Engineer: The binder covers a mostly helical, heavily charged face of the ribonuclease P protein component from a Bdellovibrionales bacterium, along with neighbouring loops.

Target: MVSDSQKRLKSLRSRSDFLEISRTGSQIKPCGWLILAHRQNTLREIRCGWTIPRYVGGAVVRNRLRRWCREYFRTHSSLRRKSLDINIIFRRREKGFYKNVEREELYSCLDRAVGKLARKTK

Starting nanobody: QVQLVESGGGLVQAGGSLRLSCAASGSISSFASMGWYRQAPGKQRELVATIRSIYPPRYADSVKGRFTISRDNAKNTVYLQMNSLKPEDTAVYYCRHRSWEGESLVSYWGQGTQVTVSS

The two are predicted to dock like this:
């Protein structure tokens, strides 16, 4: 039996998906540098996207953060079965900020966001 | 203000076991994580293991399968069970506690406890 955490995480891919979250969704700001934007979908599954603008850093930093986010949501079983579209947005900070972000810092911030999300979508 | 009390370090022969403890006290408002770091002489401090409230623990590759981190939520205490110890595990082991203070994630560090593994 394959656990939910072993199944491939679905991605937001189209511009229209991101626009729908922006127009009709809600936001959770769990810390000073992340926004979790979310909207209910009809797919009975979570789909995730990442908005990691160039001000976050170079390709190495941005790809690392994207990889950490994808792994976080891939293994988060409590959300995998929800009918949710999620976009994780990285806010502007001073130069070098994101180069020094640890995986555990990102995950703690995501835990806070997911905890708030779970209370909203009982 | 969080205070950390570490214990359980010492001298042990290769292949042996030790159990580290780190008790957190004080103003523990919004727990985020606890973990263990280590620093060997002449080396940079590195993550060994970390535990968060609702997720499986994470481990450095060098200790996977040998070390186990656990937490007693009621006592705000984290443990590191270290089995199959190797001389390469010799280091000062530091406990780290992270908590939310407003929008900021604040770290507190223990004083460190020496682990020495003889061949």
């Amino acid at each position: 039996m394959v656990s939910d955490s072993q199944k491939r995480l679905k991605s937001l891919r189209s511009r229209s998906d991101f626009l729908e979250i922006s127009r009709t969704g809600s936001q959770i700001k769990p810390c000073g540098w992340l926004i979790l934007a979310h909207r209910q979908n009809t797919l009975r599954e979570i789909r995730c996207g990442w908005t990691i603008p160039r001000y976050v850093g170079g390709a190495v930093v941005r790809n690392r953060l994207r990889r950490w986010c994808r792994e976080y949501f891939r293994t988060h079983s409590s959300l995998r079965r929800k009918s949710l579209d999620i976009n994780i947005i990285f806010r502007r900070r001073e130069k070098g900020f994101y180069k020094n972000v640890e995986r555990e810092e990102l995950y703690s911030c995501l835990d806070r966001a997911v905890g708030k999300l779970a209370r909203k979508t009982k | 203000q969080v205070q950390l009390v570490e214990s359980g370090g010492g001298l042990v022969q290769a292949g042996g076991s030790l159990r580290l403890s780190c008790a957190a006290s004080g103003s523990i408002s919004s727990f985020a994580s606890m973990g263990w770091y280590r620093q060997a002489p002449g080396k940079q401090r590195e993550l060994v293991a970390t535990i968060r409230s609702i997720y499986p623990p994470r481990y450095a590759d060098s200790v996977k399968g040998r070390f186990t981190i656990s937490r007693d939520n009621a006592k705000n205490t984290v443990y590191l069970q270290m089995n199959s110890l190797k001389p390469e595990d010799t280091a000062v082991y530091y406990c780290r506690h992270r908590s939310w203070e407003g929008e900021s994630l604040v770290s507190y560090w223990g004083q460190g406890t020496q682990v020495t593994v003889s061949s």

Analyst: Every structure and binding effect here comes from computer prediction, not laboratory measurement. Numbering runs sequentially along each chain, with no antibody scheme. Swaps are always in the binder, and each design is built on and compared with the incumbent, the best so far.

Engineer: Does A32T+S33A+L105F enhance binding?

Analyst: No, predicted binding falls sharply. In the incumbent, CDR1's A32 and S33 graze target S108, and CDR3's L105 rests against target E105. The variant has no reliable placement, so no single swap can be blamed.

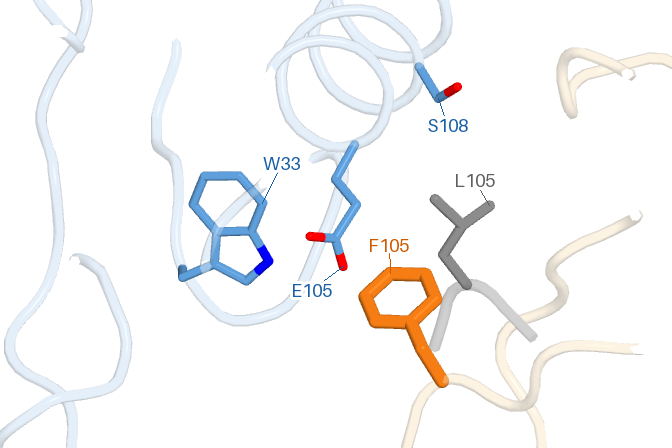
L105F overlaid on the earlier pose near target W33, E105 and S108, with the old side chain gray, the new one orange and target residues blue. Only one of the repeated predictions is pictured each time, with dashes for its possible hydrogen bonds; the text follows the consensus of the predictions, so the two can differ.

Engineer: Does the nanobody bind better with S30E?

Analyst: Yes, it is predicted to bind better. S30 in CDR1 has no steady partner, whereas glutamate forms a salt bridge with target R112. That charge pairing probably explains the gain, even though binder R58 loses some packing against target E104. This becomes the incumbent.

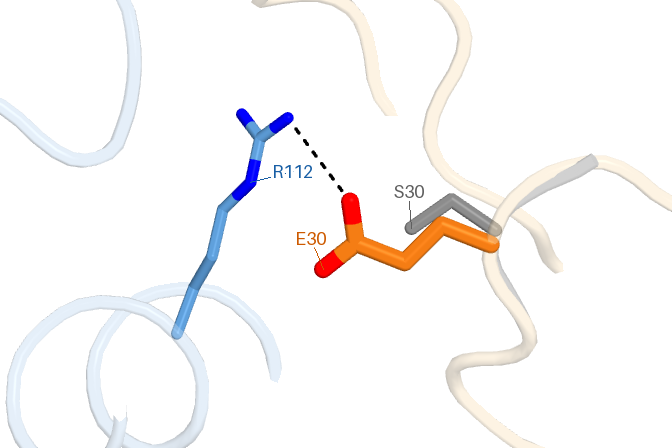
S30E beside target R112.

Engineer: Tell me plainly whether A32N+R58Y helps or harms.

Analyst: It harms predicted binding badly, leaving the pose uncertain. CDR2's R58 lies near the like charge of target R103, but also forms a salt bridge with target E104. Tyrosine would remove repulsion and attraction alike, and A32N, beside target S108, may contribute too.

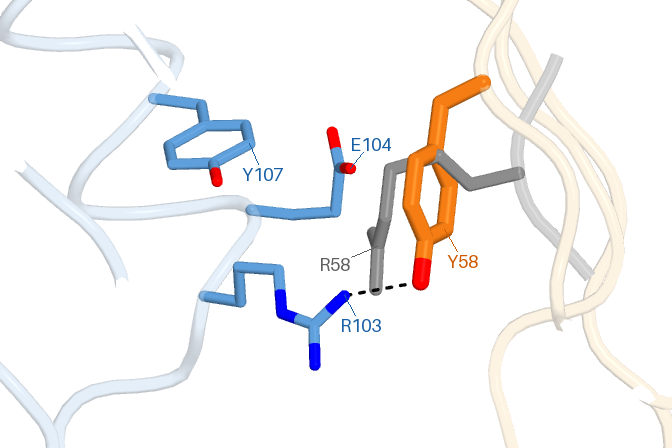
R58Y with target R103, E104 and Y107.

Engineer: Does R52Y+E103D bind less well than the incumbent?

Analyst: Yes, far less well in the prediction, with no dependable pose. CDR2's R52 lies against target Y107 and pairs with target D111, while CDR3's E103 only brushes target C31, G32 and R112. I suspect the lost positive charge, but this pair cannot establish that.

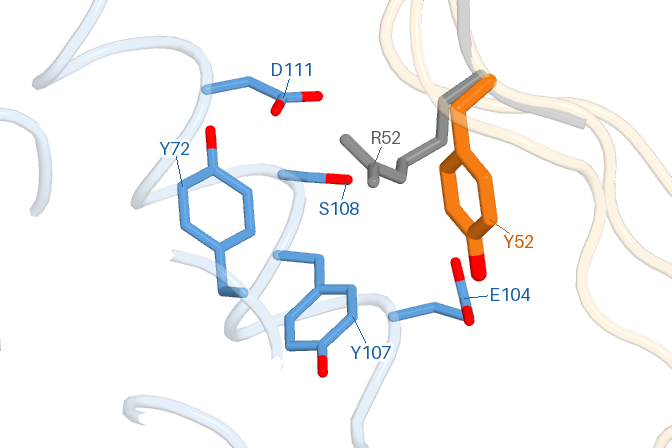
R52Y overlaid on the earlier pose near target Y107 and D111.

Engineer: Does A32N+R98K enhance binding?

Analyst: No, modelled binding drops steeply. CDR3's R98 forms a salt bridge with target E102; lysine keeps the charge yet only skims target E104. N32 finds no steady partner. Binder E30 switches from target R112 to R119, binder F31 meets target R112 and G115, and binder T50 leaves target E104. Either swap could drive this rearrangement.

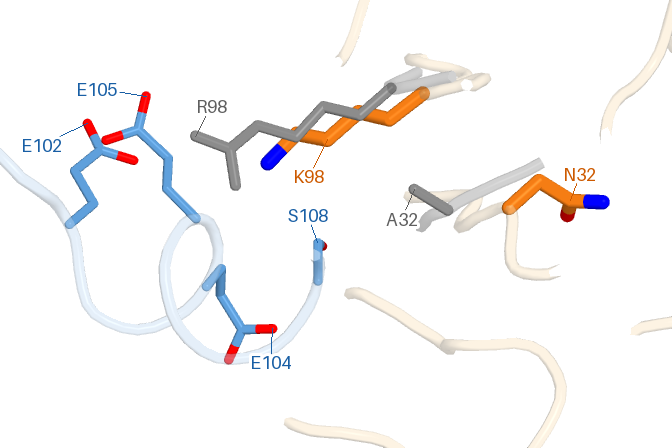
R98K and A32N with target E102, E104, E105 and S108.

Engineer: Is binding better with T50Y+G102E?

Analyst: No, it is expected to be much worse, and the pose is unresolved. CDR2's T50 sits against target E104, where tyrosine may be too bulky. CDR3's G102 hydrogen-bonds through its backbone to target R112, perhaps relying on glycine's flexibility.

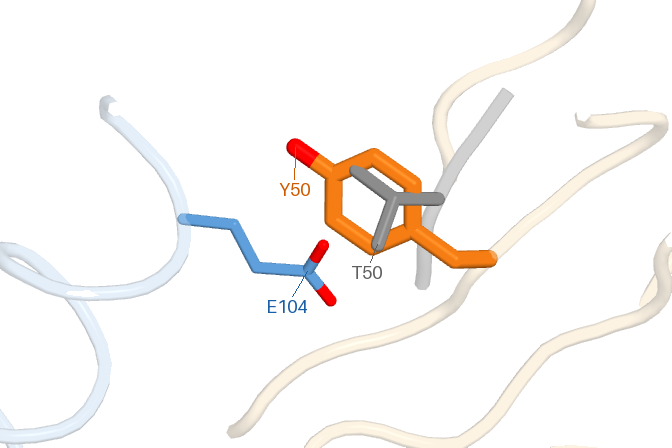
T50Y beside target E104.

Engineer: Does R52Y alone help or harm?

Analyst: It harms predicted binding severely, again without a trustworthy pose, so this swap needs no help from E103D. A tyrosine ring could lie against target Y107, but cannot replace arginine's salt bridge with target D111, which is the likely cost.

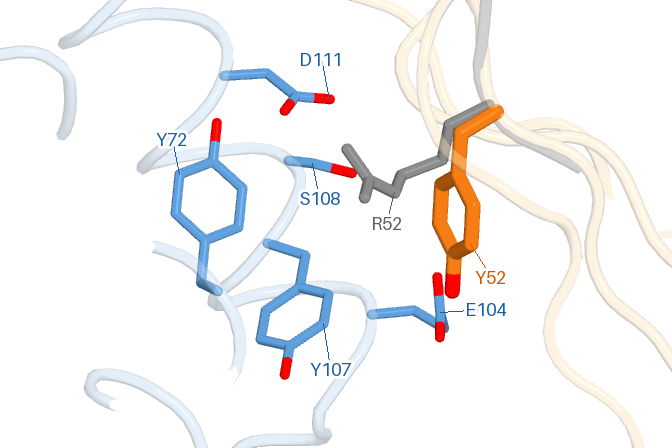
R52Y alone, overlaid on the earlier pose near target Y107 and D111.

Engineer: Does S33A+W100F bind less well than the incumbent?

Analyst: No, it is predicted to bind better, and both swaps carry forward. Position 33 still grazes target S108. In CDR3, F100 keeps tryptophan's contacts with target S108, C109 and R112 but releases C31. Binder R96 gains a salt bridge with target E105, binder E103 gains a backbone-to-backbone hydrogen bond with target G32, and binder R98 loses its bridge to target E102. The smaller ring may let the loop settle, though neither swap is isolated.

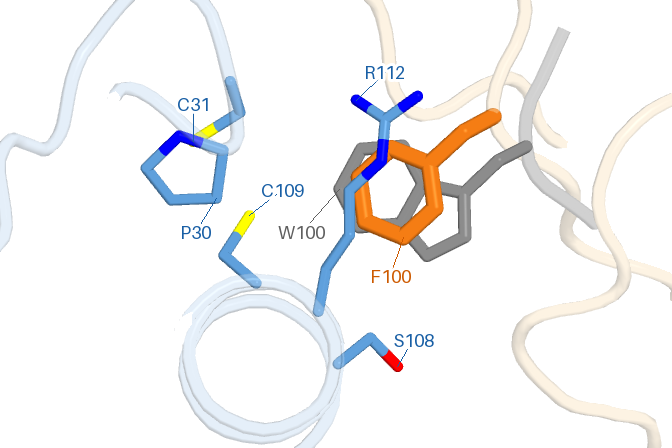
W100F with target C31, S108, C109 and R112.

Engineer: Does Y55R+L105Y enhance binding?

Analyst: No, computed binding is greatly reduced, with no clear placement. CDR2's Y55 hydrogen-bonds to target Y72 and leans on H76 and D111; binder L105 fits against target E105 and S108. Arginine might suit D111, but the replacements may not fit these spaces.

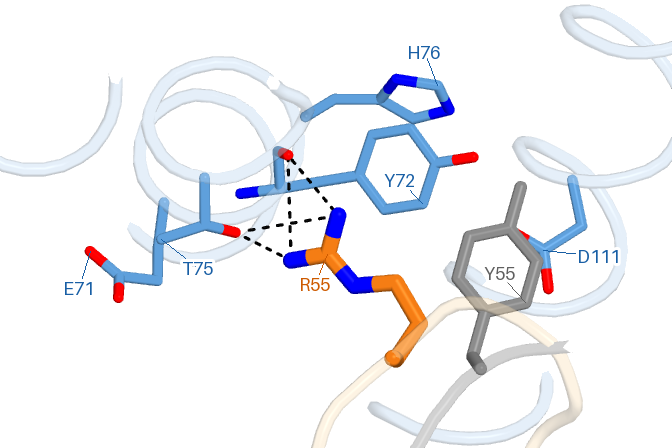
Y55R with target Y72, H76 and D111.

Engineer: Does the nanobody bind better with T50A+E103W+L105K?

Analyst: No, far worse by prediction, and its position is uncertain. Alanine shortens the side chain touching target E104, tryptophan adds bulk where the binder meets target C31 and G32, and lysine replaces leucine beside target E105. Offering that acid an opposite charge does not rescue this combination.

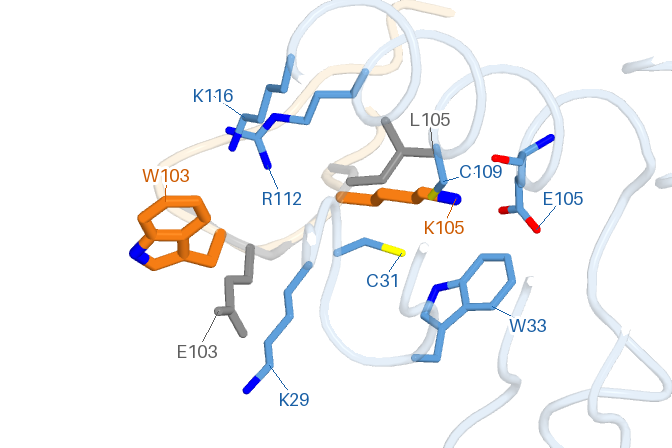
E103W and L105K overlaid on the earlier pose near target C31, E105 and R112.

Engineer: Tell me plainly whether R96K+F100Y+L105I helps or harms.

Analyst: It harms predicted binding greatly, and no credible pose emerges. These CDR3 swaps look conservative. However, lysine lacks the broad charged tip with which R96 bridges target E102 and E105, tyrosine adds a hydroxyl near target C109, and isoleucine moves the branch beside target E105. Shape may matter as much as chemical class.

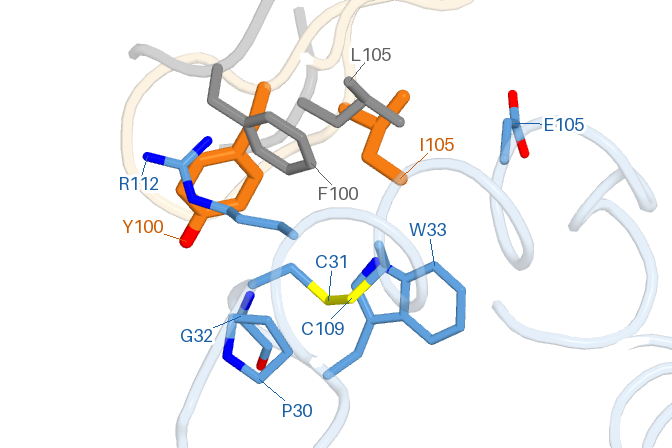
F100Y and L105I with target C31, E105, C109 and R112.

Engineer: Does A33L+Y55F+R96S bind less well than the incumbent?

Analyst: Yes, much less well as modelled, without a settled pose. Leucine adds bulk near target S108, phenylalanine lacks the hydroxyl for target Y72, and serine cannot form salt bridges with target E102 and E105. Their separate effects are unknown.

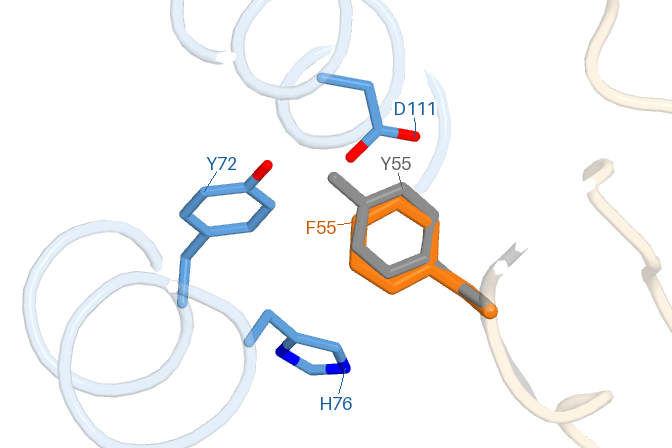
Y55F overlaid on the earlier pose near target Y72, H76 and D111.

Engineer: Does S53P enhance binding?

Analyst: No, predicted binding falls a long way. Neither residue at this CDR2 position steadily touches the target. Elsewhere, binder F100 gains target C31, but binder E30 loses its salt bridge with target R112. Proline may distort the backbone next to binder R52; direct contacts don't explain the result.

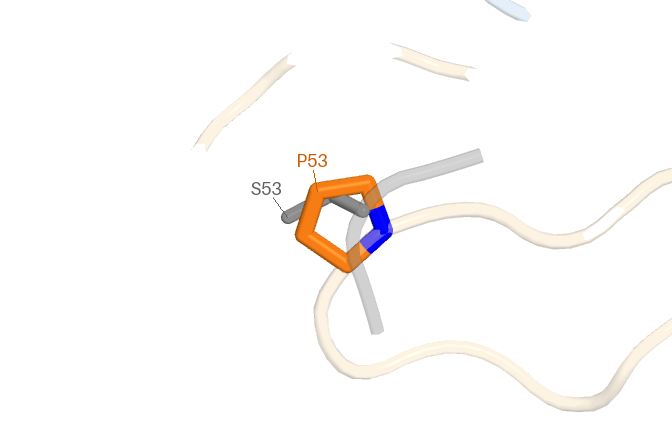
S53P, with no target residue near enough to draw.

Engineer: Is binding better with R96P+F100Y?

Analyst: No, it is computed to be far worse, with no reliable placement. Proline removes the charge facing target E102 and E105 and constrains the base of CDR3. F100Y again accompanies a change at 96, so the effect of its hydroxyl near target C109 remains unclear.

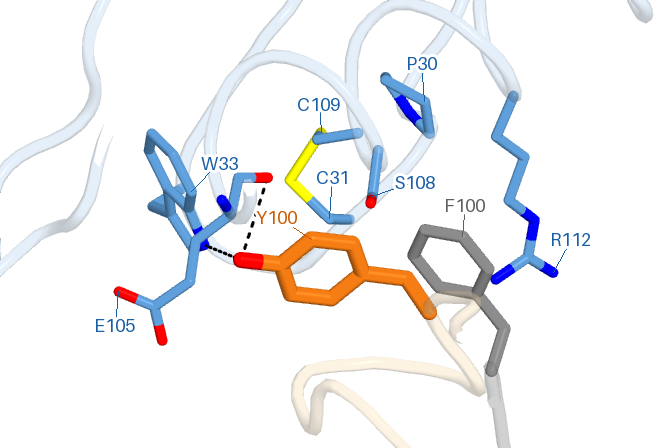
F100Y with target S108, C109 and R112.

Engineer: Does Y55A+R98L+E101S help or harm?

Analyst: It helps predicted binding, and this becomes the incumbent. A55 gives up tyrosine's contacts with target Y72, H76 and D111, while neighbouring binder I54 now rests on D111. Binder R98 touches target E104 and hydrogen-bonds to its backbone; leucine instead nestles against E104 and E105, plausibly along their carbon stems. Position 101 in CDR3 has no steady contact either way. No swap earns sole credit, but Y55 and R98 are dispensable in this combination.

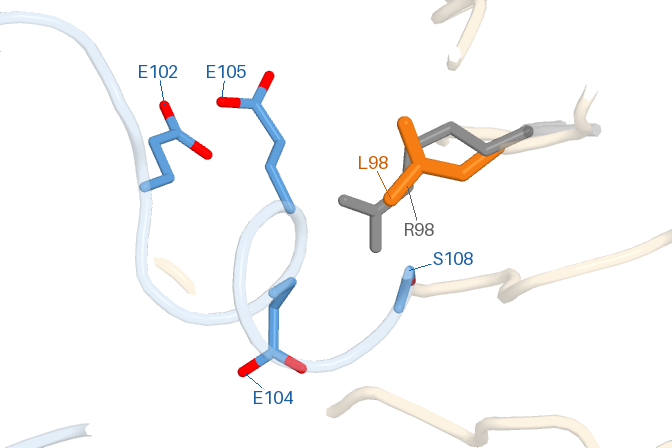
R98L with target E102, E104, E105 and S108.

Engineer: Does A33D+R52I+L98I bind less well than the incumbent?

Analyst: Yes, far less well in the prediction, and in a different pose. D33 forms a salt bridge with target R112, and I98 leaves target E104 and E105 for R112. I52 merely brushes target D111 and R112, losing arginine's salt bridge and its contact with target Y107. A new charge pair apparently cannot compensate for the disrupted arrangement.

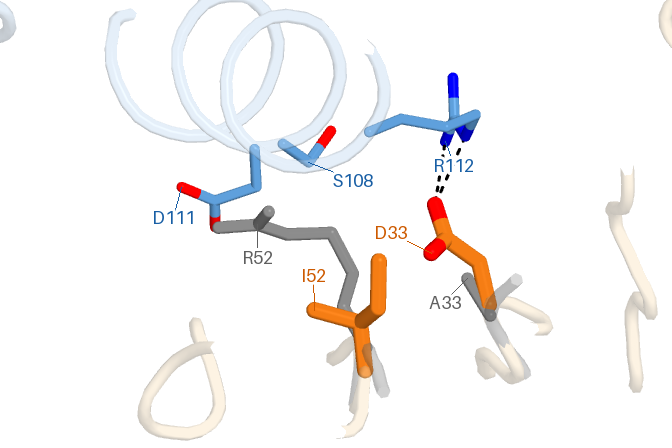
R52I and A33D near target S108, D111 and R112, with the old binder overlaid on the new pose.

Engineer: Does R52E+R58Q enhance binding?

Analyst: No, predicted binding is greatly reduced. Both new side chains touch target Y107, but the salt bridges to target D111 and E104 disappear. Binder S53 and I54 gain backbone hydrogen bonds to D111, framework Y37 shifts its hydrogen bond from target E102 to E104, and binder R96 loses its bridge to target E105. Removing positive charge opposite these acids is the probable cost.

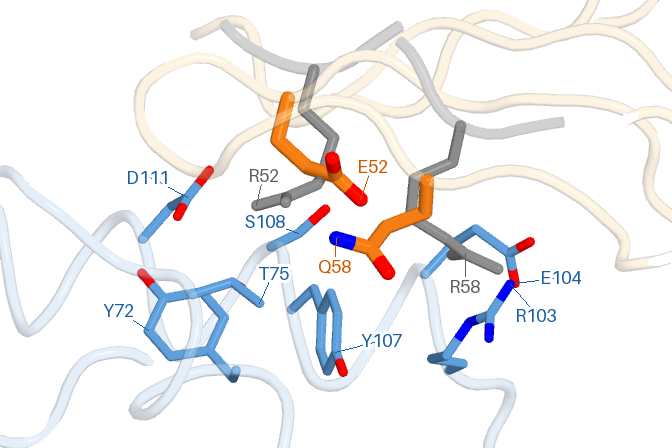
R52E and R58Q with target R103, E104, Y107 and D111.

Engineer: Which design is best overall?

Analyst: The one carrying S30E+S33A+Y55A+R98L+W100F+E101S. It is predicted to bind far better than the start, with a confidently modelled interface.

Final nanobody: QVQLVESGGGLVQAGGSLRLSCAASGSISEFAAMGWYRQAPGKQRELVATIRSIAPPRYADSVKGRFTISRDNAKNTVYLQMNSLKPEDTAVYYCRHLSFSGESLVSYWGQGTQVTVSS

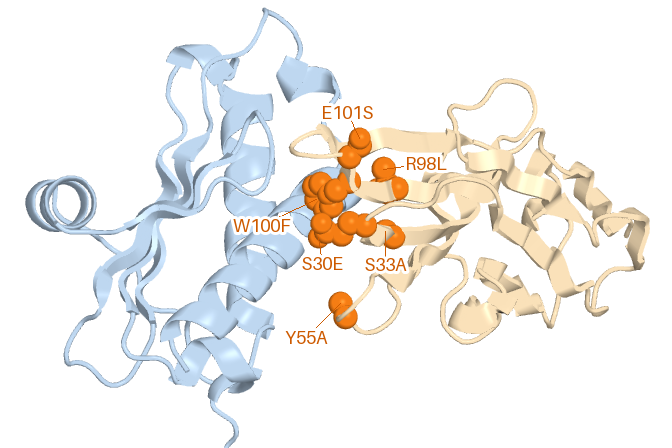
The final complex, with the target pale blue, the binder pale orange and the changed side chains as orange spheres.

Engineer: What does this target want from a binder?

Analyst: The predictions favor matched charges: binder E30 opposite target R112, and binder arginines at 52, 58 and 96 opposite target D111, E104 and the E102/E105 pair, respectively. Single swaps support E30 and R52; the evidence for R58 and R96 comes from combinations.

They also favor moderately sized hydrophobic side chains along the helix: binder F100 against target S108, C109 and R112, binder L98 and L105 around target E105, and binder I54 against target D111. Small residues at binder positions 32, 33 and 50 accompany these, as do hydrogen bonds from binder Y37 to target E102 and from the backbones of binder G102 and E103 to target R112 and G32.

They argue against replacing R52 or putting proline at 53. Changes at binder 32, 58, 96 and 105, or added bulk at 33 and 50, also warrant caution, although those appear only in combinations.